# Minibinder variants against a bacterial CheY response receiver

The starting design was a 70-residue minibinder that laid its first strand across a bacterial CheY response receiver associated with MCPs of classes 40H and 40+24H. All structures and binding changes described here were computed, not measured.

Target sequence: MNSKSLKKVLIVDDEQSILKSLSYVLKMDGVEVLACSEIEQAEEALESTRFDLVITDIRMSGVNGIEGLELLTYVRERYHSEVIIMTGYGTEEMEAEAYRRGALCYFRKPVDLGELVKKVAEIGIPVKSTFTC

Starting design: EEKYIVALFIAKDKNGKSLYLIIIVKEDSDSDEPVQIFLPLNAFDKINKKGFTIYLKGVTSRPTVEAKKQ

Modelled complex:
Amino acid sequence: MNSKSLKKVLIVDDEQSILKSLSYVLKMDGVEVLACSEIEQAEEALESTRFDLVITDIRMSGVNGIEGLELLTYVRERYHSEVIIMTGYGTEEMEAEAYRRGALCYFRKPVDLGELVKKVAEIGIPVKSTFTC
Amino acid sequence: EEKYIVALFIAKDKNGKSLYLIIIVKEDSDSDEPVQIFLPLNAFDKINKKGFTIYLKGVTSRPTVEAKKQ
Repeated sequence: MNSKSLKKVLIVDDEQSILKSLSYVLKMDGVEVLACSEIEQAEEALESTRFDLVITDIRMSGVNGIEGLELLTYVRERYHSEVIIMTGYGTEEMEAEAYRRGALCYFRKPVDLGELVKKVAEIGIPVKSTFTC
Repeated sequence: EEKYIVALFIAKDKNGKSLYLIIIVKEDSDSDEPVQIFLPLNAFDKINKKGFTIYLKGVTSRPTVEAKKQ
């Protein structure tokens, strides 16, 4: 007897506006969303709970400004989670690097929510249709 | 004083035309329904998440028949 599995999404971004807004967009029945503002919090969450999707910015408060690319590698080496990158001022080289590290997709901010939601749905995570005009 | 968090996204209308979407959330509230504002892409030459002001005009439960002043 198969039971329906809960889908889980981890959002990692040091901007509270992104954490709150994406949590609102993605939360629904059957989808849990956890929001982290720091890489260490994200790593702790990944160790304690399985996630179907990780959405992370590249740049967070840190020394080298590519913490999200390092998180992407960490996730893809250790977990089955898909990873979506979002960034405000990425370069074509960073985009190529994200894909080489196994990112599902890469968005420049401001993010097209329709495209994000479409990608989330494509990997089997339920989505709201409330973001059509 | 109450603080609000503003996030900027791109959204599309029913014809596939891109719009700005501004989501406004109260900083210390849970996942209450945010305010959503849609703007055409030419509403501002460039939107910067620093240094812009949003003036919100509410729709009353009884909108005016003529919007000369509102």

Binder Ile5, Ala7 and Phe9 lay along the target helix carrying Ser17, Lys20, Ser21 and Tyr24. Binder Ile10 made backbone hydrogen bonds with target Val111 and Leu113, while the second strand and the loop after it reached target Lys20 and Tyr24. Each round altered the working design, meaning the best variant so far.

Round 1. The binder received p.Ile10Lys + p.Lys12Arg in its first strand. Ile10 had rested against target Pro110, Val111 and Asp112, and Lys12 had formed a salt bridge with Asp112. The predicted outcome for binding was essentially no change, and the starting design stayed. Neither new residue could be placed reliably, so it was unclear whether those contacts survived.

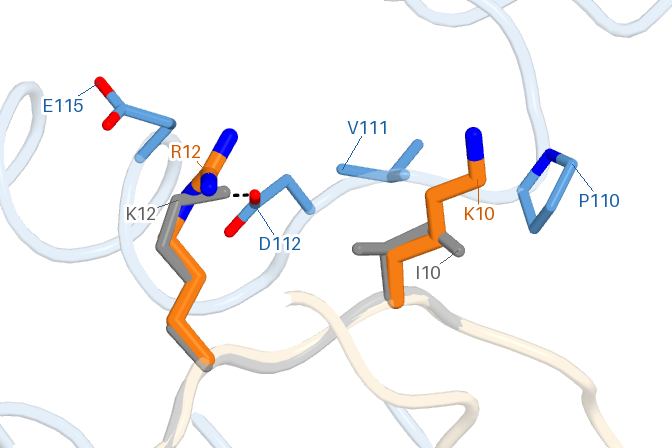
The p.Ile10Lys + p.Lys12Arg sites, with old side chains gray, new ones orange, and target Pro110, Val111, Asp112 and Glu115 blue. Dashes in these pictures mark polar contacts in a single prediction; the description keeps to bonds found in a majority of the models.

Round 2. In p.Phe9Trp + p.Pro34Phe, the replaced Phe9 had contacted target Ser21, Leu22, Val111 and Leu113, and loop residue Pro34 had met target Tyr24. Predicted affinity stayed about level, and the pair was not kept. Trp9 additionally reached target Ile18 and Met86 and hydrogen-bonded to Ser21, while Phe34 still met Tyr24. The largely hydrophobic pocket apparently had room for a bigger ring.

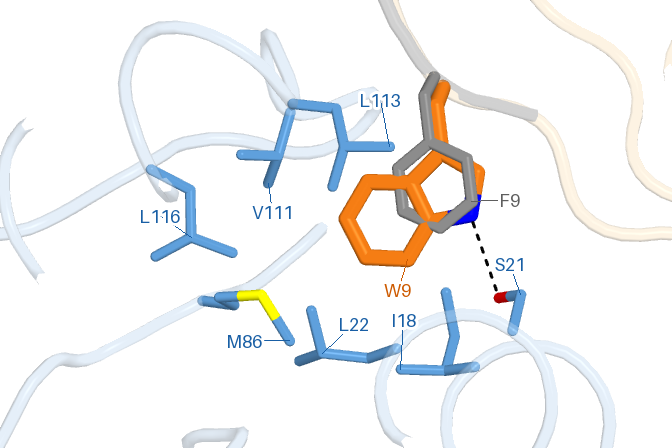
The p.Phe9Trp site among target Ile18, Ser21, Leu22, Met86, Val111 and Leu113.

Round 3. The substitution p.Ile10Tyr put an aromatic ring where isoleucine had touched target Pro110, Val111 and Asp112. It seemed to leave modelled affinity intact, and the working design was unchanged. The tyrosine's position was too uncertain for contacts to explain the result.

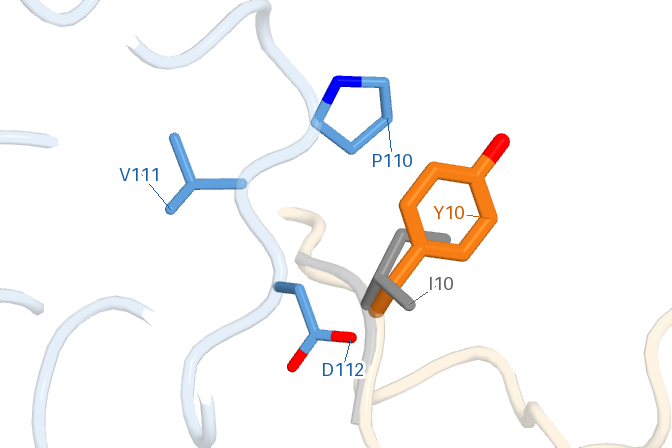
The p.Ile10Tyr site beside target Pro110, Val111 and Asp112.

Round 4. With p.Val6Ala, a first-strand residue that had only grazed target Ser17 became smaller. Introduced into the working design, it produced a large gain in predicted binding and was carried forward. The Ala6 backbone hydrogen-bonded to Ser17, and binder Ala7 gained contact with target Ile18. Removing valine's branches probably let the strand settle closer to the helix.

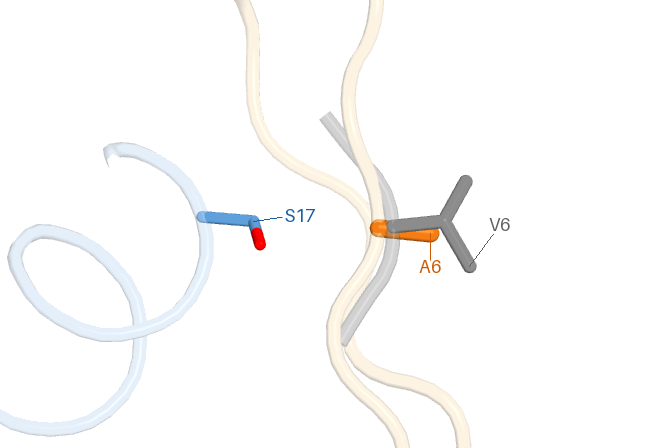
The p.Val6Ala site with target Ser17.

Round 5. Next came p.Ile23Met + p.Ser61Gly. Ile23, in the second strand, had touched target Ser21, whereas loop residue Ser61 had no lasting target contact. The binder was now predicted to bind more readily, and both substitutions were kept. Met23 spanned target Ser21, Tyr24 and Val25, and the backbone of binder Ser29 gained a hydrogen bond to target Lys20. Methionine's longer, flexible side chain plausibly covered the helix better, although neither substitution was tested alone.

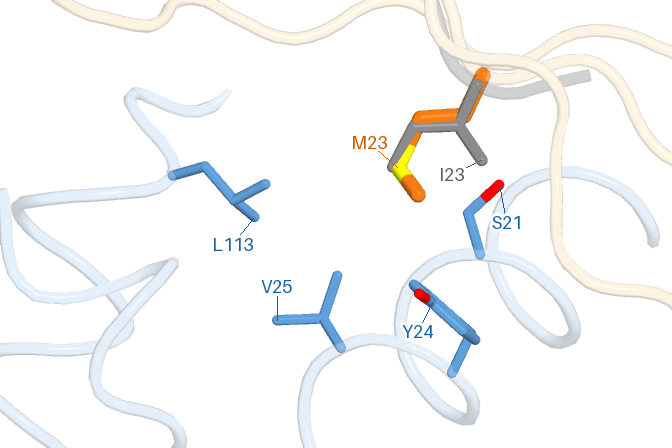
The p.Ile23Met site with target Ser21, Tyr24, Val25 and Leu113.

Round 6. The change p.Glu27Asp shortened a loop residue whose backbone had hydrogen-bonded to target Lys20. The computed outcome for binding was a decline, so Glu27 stayed. Asp27 made only glancing contact with Lys20. Because the charge was conserved, side-chain length or a shift in loop shape was the likelier cause.

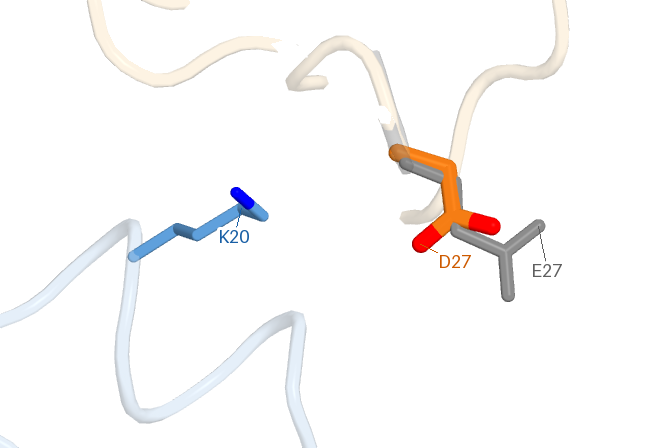
The p.Glu27Asp site with target Lys20.

Round 7. The pair p.Ile5His + p.Met23Glu altered two strands: Ile5 had lain against target Gln16, Ser17 and Lys20, and Met23 against Ser21, Tyr24 and Val25. For this variant, predicted affinity fell sharply, and it was dropped. His5 lost Gln16, and Glu23 exchanged its packing for a hydrogen bond to Ser21. Hydrogen bonds from binder Ser29 to target Lys20 and binder Glu33 to target Tyr24 also disappeared. A charge against the Tyr24 and Val25 patch may have been costly, but the two effects could not be separated.

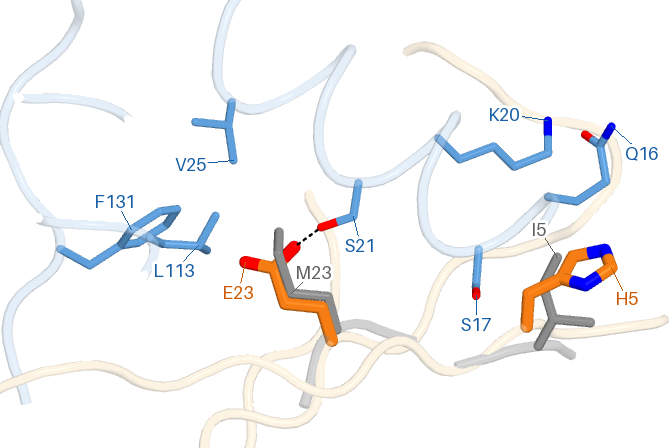
The p.Ile5His + p.Met23Glu sites with target Gln16, Ser17, Lys20, Ser21 and Val25.

Round 8. In p.Ile10Phe + p.Ile54Val, Ile10 had been touching target Pro110 and Asp112, while Ile54, in the fifth strand, had no regular target partner. The pair seemed to diminish modelled affinity and was set aside. Phe10 kept that packing and the backbone bonds to target Val111 and Leu113, and Val54 gained no partner, leaving the decline unexplained by contacts.

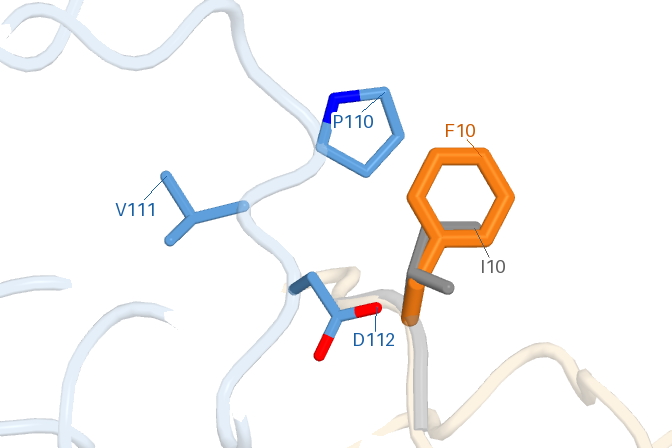
The p.Ile10Phe site with target Pro110, Val111 and Asp112.

Round 9. The substitution p.Ile10Pro fell where the binder's backbone paired with target Val111 and Leu113. In the working design it produced a large loss in predicted binding, and Ile10 was retained. No reliable placement emerged for Pro10. Proline lacks an amide hydrogen and fits strands poorly, so it probably disrupted the pairing.

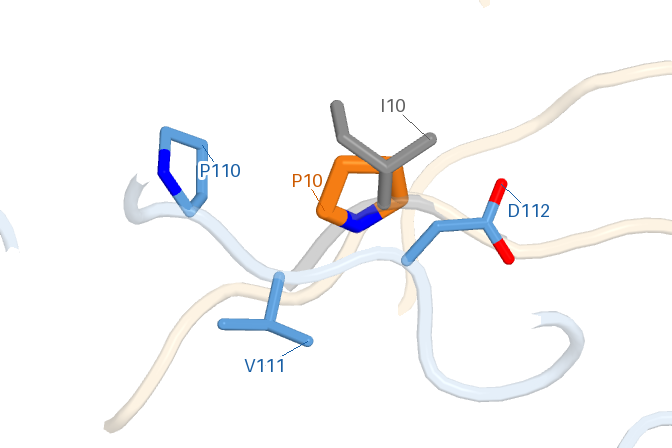
The p.Ile10Pro site with target Pro110, Val111 and Asp112.

Round 10. With p.Ile5Tyr, a ring replaced the side chain lying against target Gln16, Ser17 and Lys20. The binder was now expected to bind less readily, and the substitution was not adopted. Tyr5 kept those neighbours, binder Val25 reached target Ser21, and binder Asp30 formed a salt bridge with target Lys27. However, binder Ala7 lost target Ile18, and the hydrogen bonds from binder Ser29 and Glu33 vanished. The extra bulk may have nudged the binder into a poorer seat.

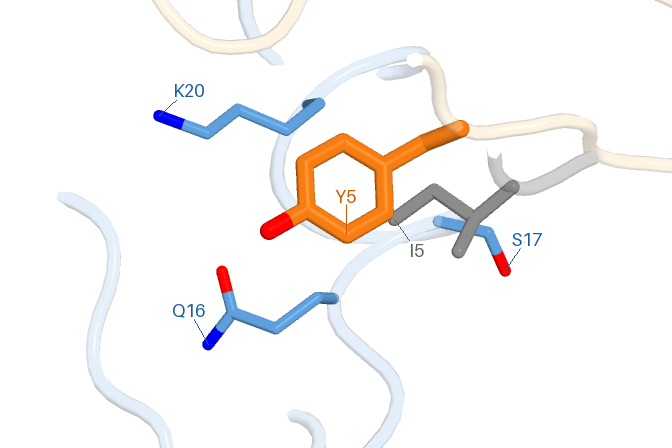
The p.Ile5Tyr site with target Gln16, Ser17 and Lys20.

Round 11. The change p.Ile10Phe was made alone, at the residue touching target Pro110 and Asp112. The predicted outcome was a decline, and the working design stood. Phe10 again preserved the packing and backbone bonds, so contacts offered no explanation. Phenylalanine was nonetheless enough to lower the ranking without p.Ile54Val.

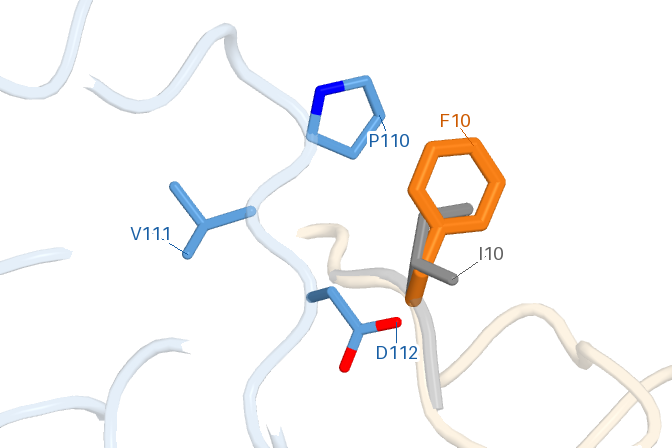
The lone p.Ile10Phe substitution beside target Pro110, Val111 and Asp112.

Round 12. The substitution p.Ala7Arg put a long, charged side chain where alanine had sat against target Ser17 and Ile18. Computed affinity fell relative to the working design, which kept Ala7. Arg7 formed a salt bridge with target Glu15, hydrogen-bonded to Ser17 and reached Ser21, but came near the positive Lys109. Binder Ala6 and Ser29 lost their backbone hydrogen bonds, and Phe9 lost target Ile18. Crowding and repulsion probably outweighed the new interactions.

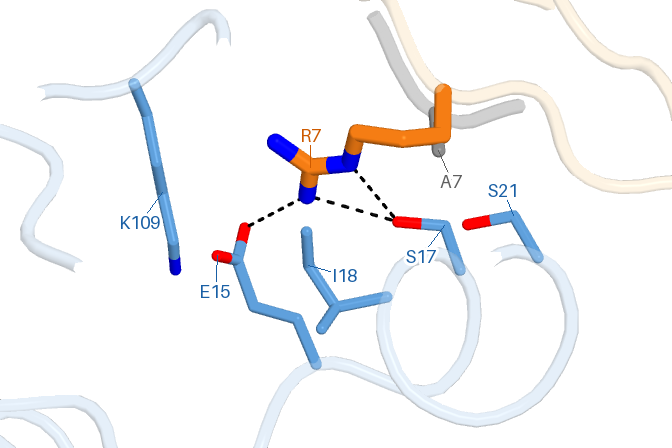
The p.Ala7Arg site with target Glu15, Ser17, Ile18, Ser21 and Lys109.

Round 13. In p.Ile10Met, an unbranched side chain replaced the one against target Pro110 and Asp112. It seemed to diminish predicted affinity and was not kept. Met10 held the existing contacts and added packing with target Val111, which did not explain the loss. Isoleucine's preference for strands may have helped this working design, although lysine (with p.Lys12Arg) and tyrosine had ranked level on the starting design, in uncertain poses.

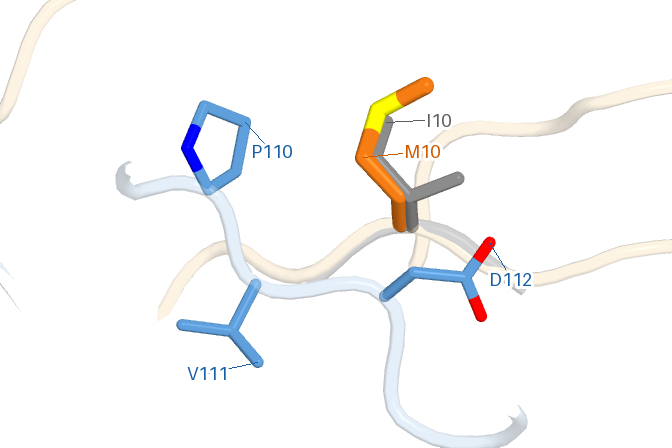
The p.Ile10Met site with target Pro110, Val111 and Asp112.

Round 14. The pair p.Leu21Thr + p.Glu33Ala changed second-strand Leu21, which had brushed target Leu113, and loop residue Glu33, which had leaned on and hydrogen-bonded to target Tyr24. Together they produced a loss in modelled binding and were discarded. Thr21 still brushed Leu113. Ala33 touched Tyr24 without the hydrogen bond, and binder Met23 lost that ring. A looser hold on Tyr24 was a plausible cause, though neither substitution was isolated.

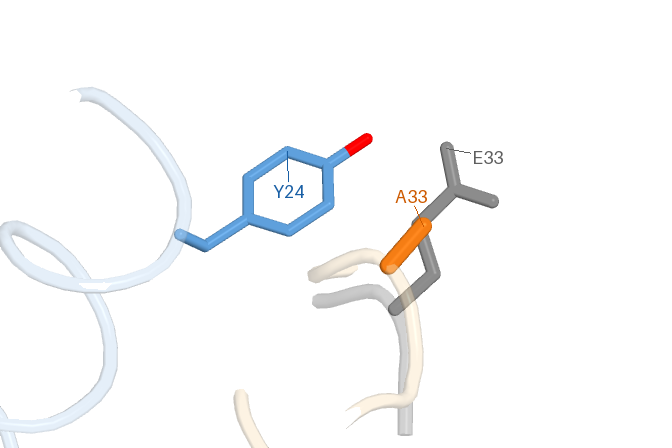
The p.Glu33Ala site with target Tyr24.

Round 15. The substitution p.Thr60Asn altered a loop residue with no persistent target contact. The binder was now predicted to bind more readily, and this became the working design. Asn60 also lacked a steady partner, but binder Arg62 gained a salt bridge with target Glu15, while approaching the like-charged Lys109. The benefit was probably indirect, through a change in loop shape.

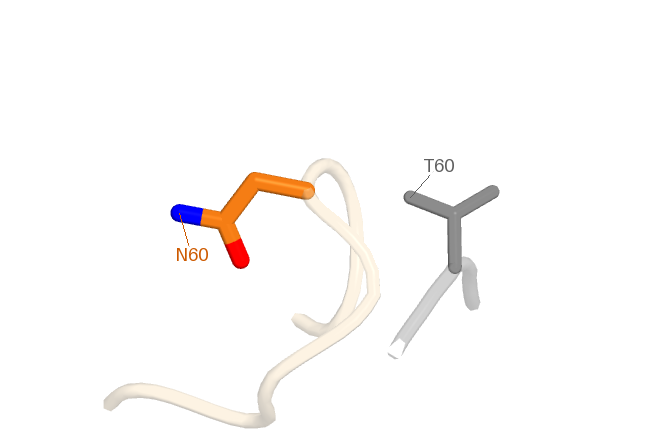
The p.Thr60Asn site, with the old binder laid onto the new pose and no target residue close enough to draw.

Round 16. The change p.Lys46Pro was made in the fourth strand, where lysine had no consistent contact with the target. The predicted outcome was a steep decline, and Lys46 stayed. Pro46 had no steady contact either, yet binder Arg62 lost its salt bridge with target Glu15, its contact with Gly88 and its proximity to Lys109. Proline may have distorted the strand and displaced the Arg62 loop.

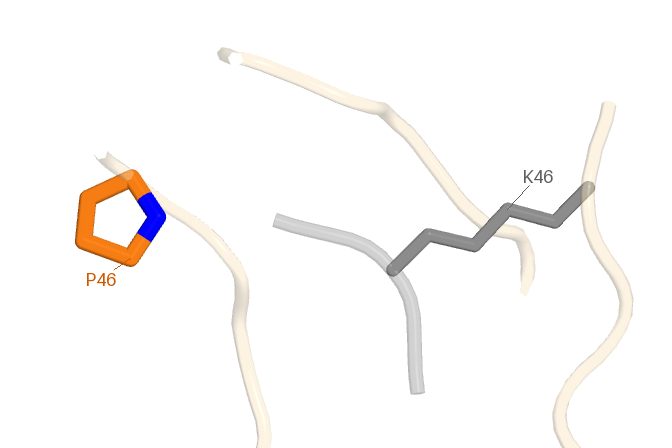
The p.Lys46Pro site, with the old binder overlaid on the new pose and no target residue within drawing range.

The best design overall came from round 15 and carried p.Val6Ala + p.Ile23Met + p.Thr60Asn + p.Ser61Gly. It ranked far above the start in predicted binding, with a confidently modelled interface.

Final design: EEKYIAALFIAKDKNGKSLYLIMIVKEDSDSDEPVQIFLPLNAFDKINKKGFTIYLKGVNGRPTVEAKKQ

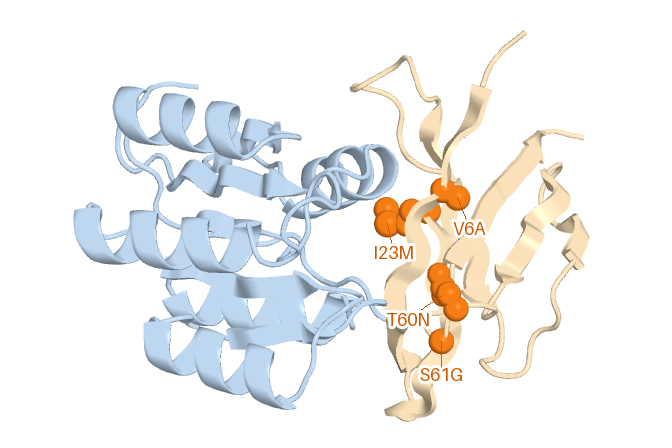
The whole final complex, with the target pale blue, the binder pale orange and side chains differing from the start as orange spheres.

The predictions favored a first strand seated close to the target, with small alanines at binder positions 6 and 7 beside target Ser17 and Ile18, isoleucine at 5, and an aromatic ring at 9 against target Leu22 and Leu113. No replacement bettered binder Ile10, whose backbone paired with target Val111 and Leu113, near the salt bridge from binder Lys12 to target Asp112. The favored designs also had a long, nonpolar methionine at 23 over target Tyr24 and Val25, glutamates at 27 and 33 engaging target Lys20 and Tyr24 respectively, and, in the best, a loop presenting Arg62 to target Glu15.

The predictions disfavored proline at strand positions 10 and 46, tyrosine at 5, arginine at 7, phenylalanine or methionine at 10, and aspartate at 27. On paired evidence only, they also argued against histidine at 5 with glutamate at 23, and threonine at 21 with alanine at 33. New contacts tended not to pay when they cost the binder its existing hydrogen bonds to the target helix.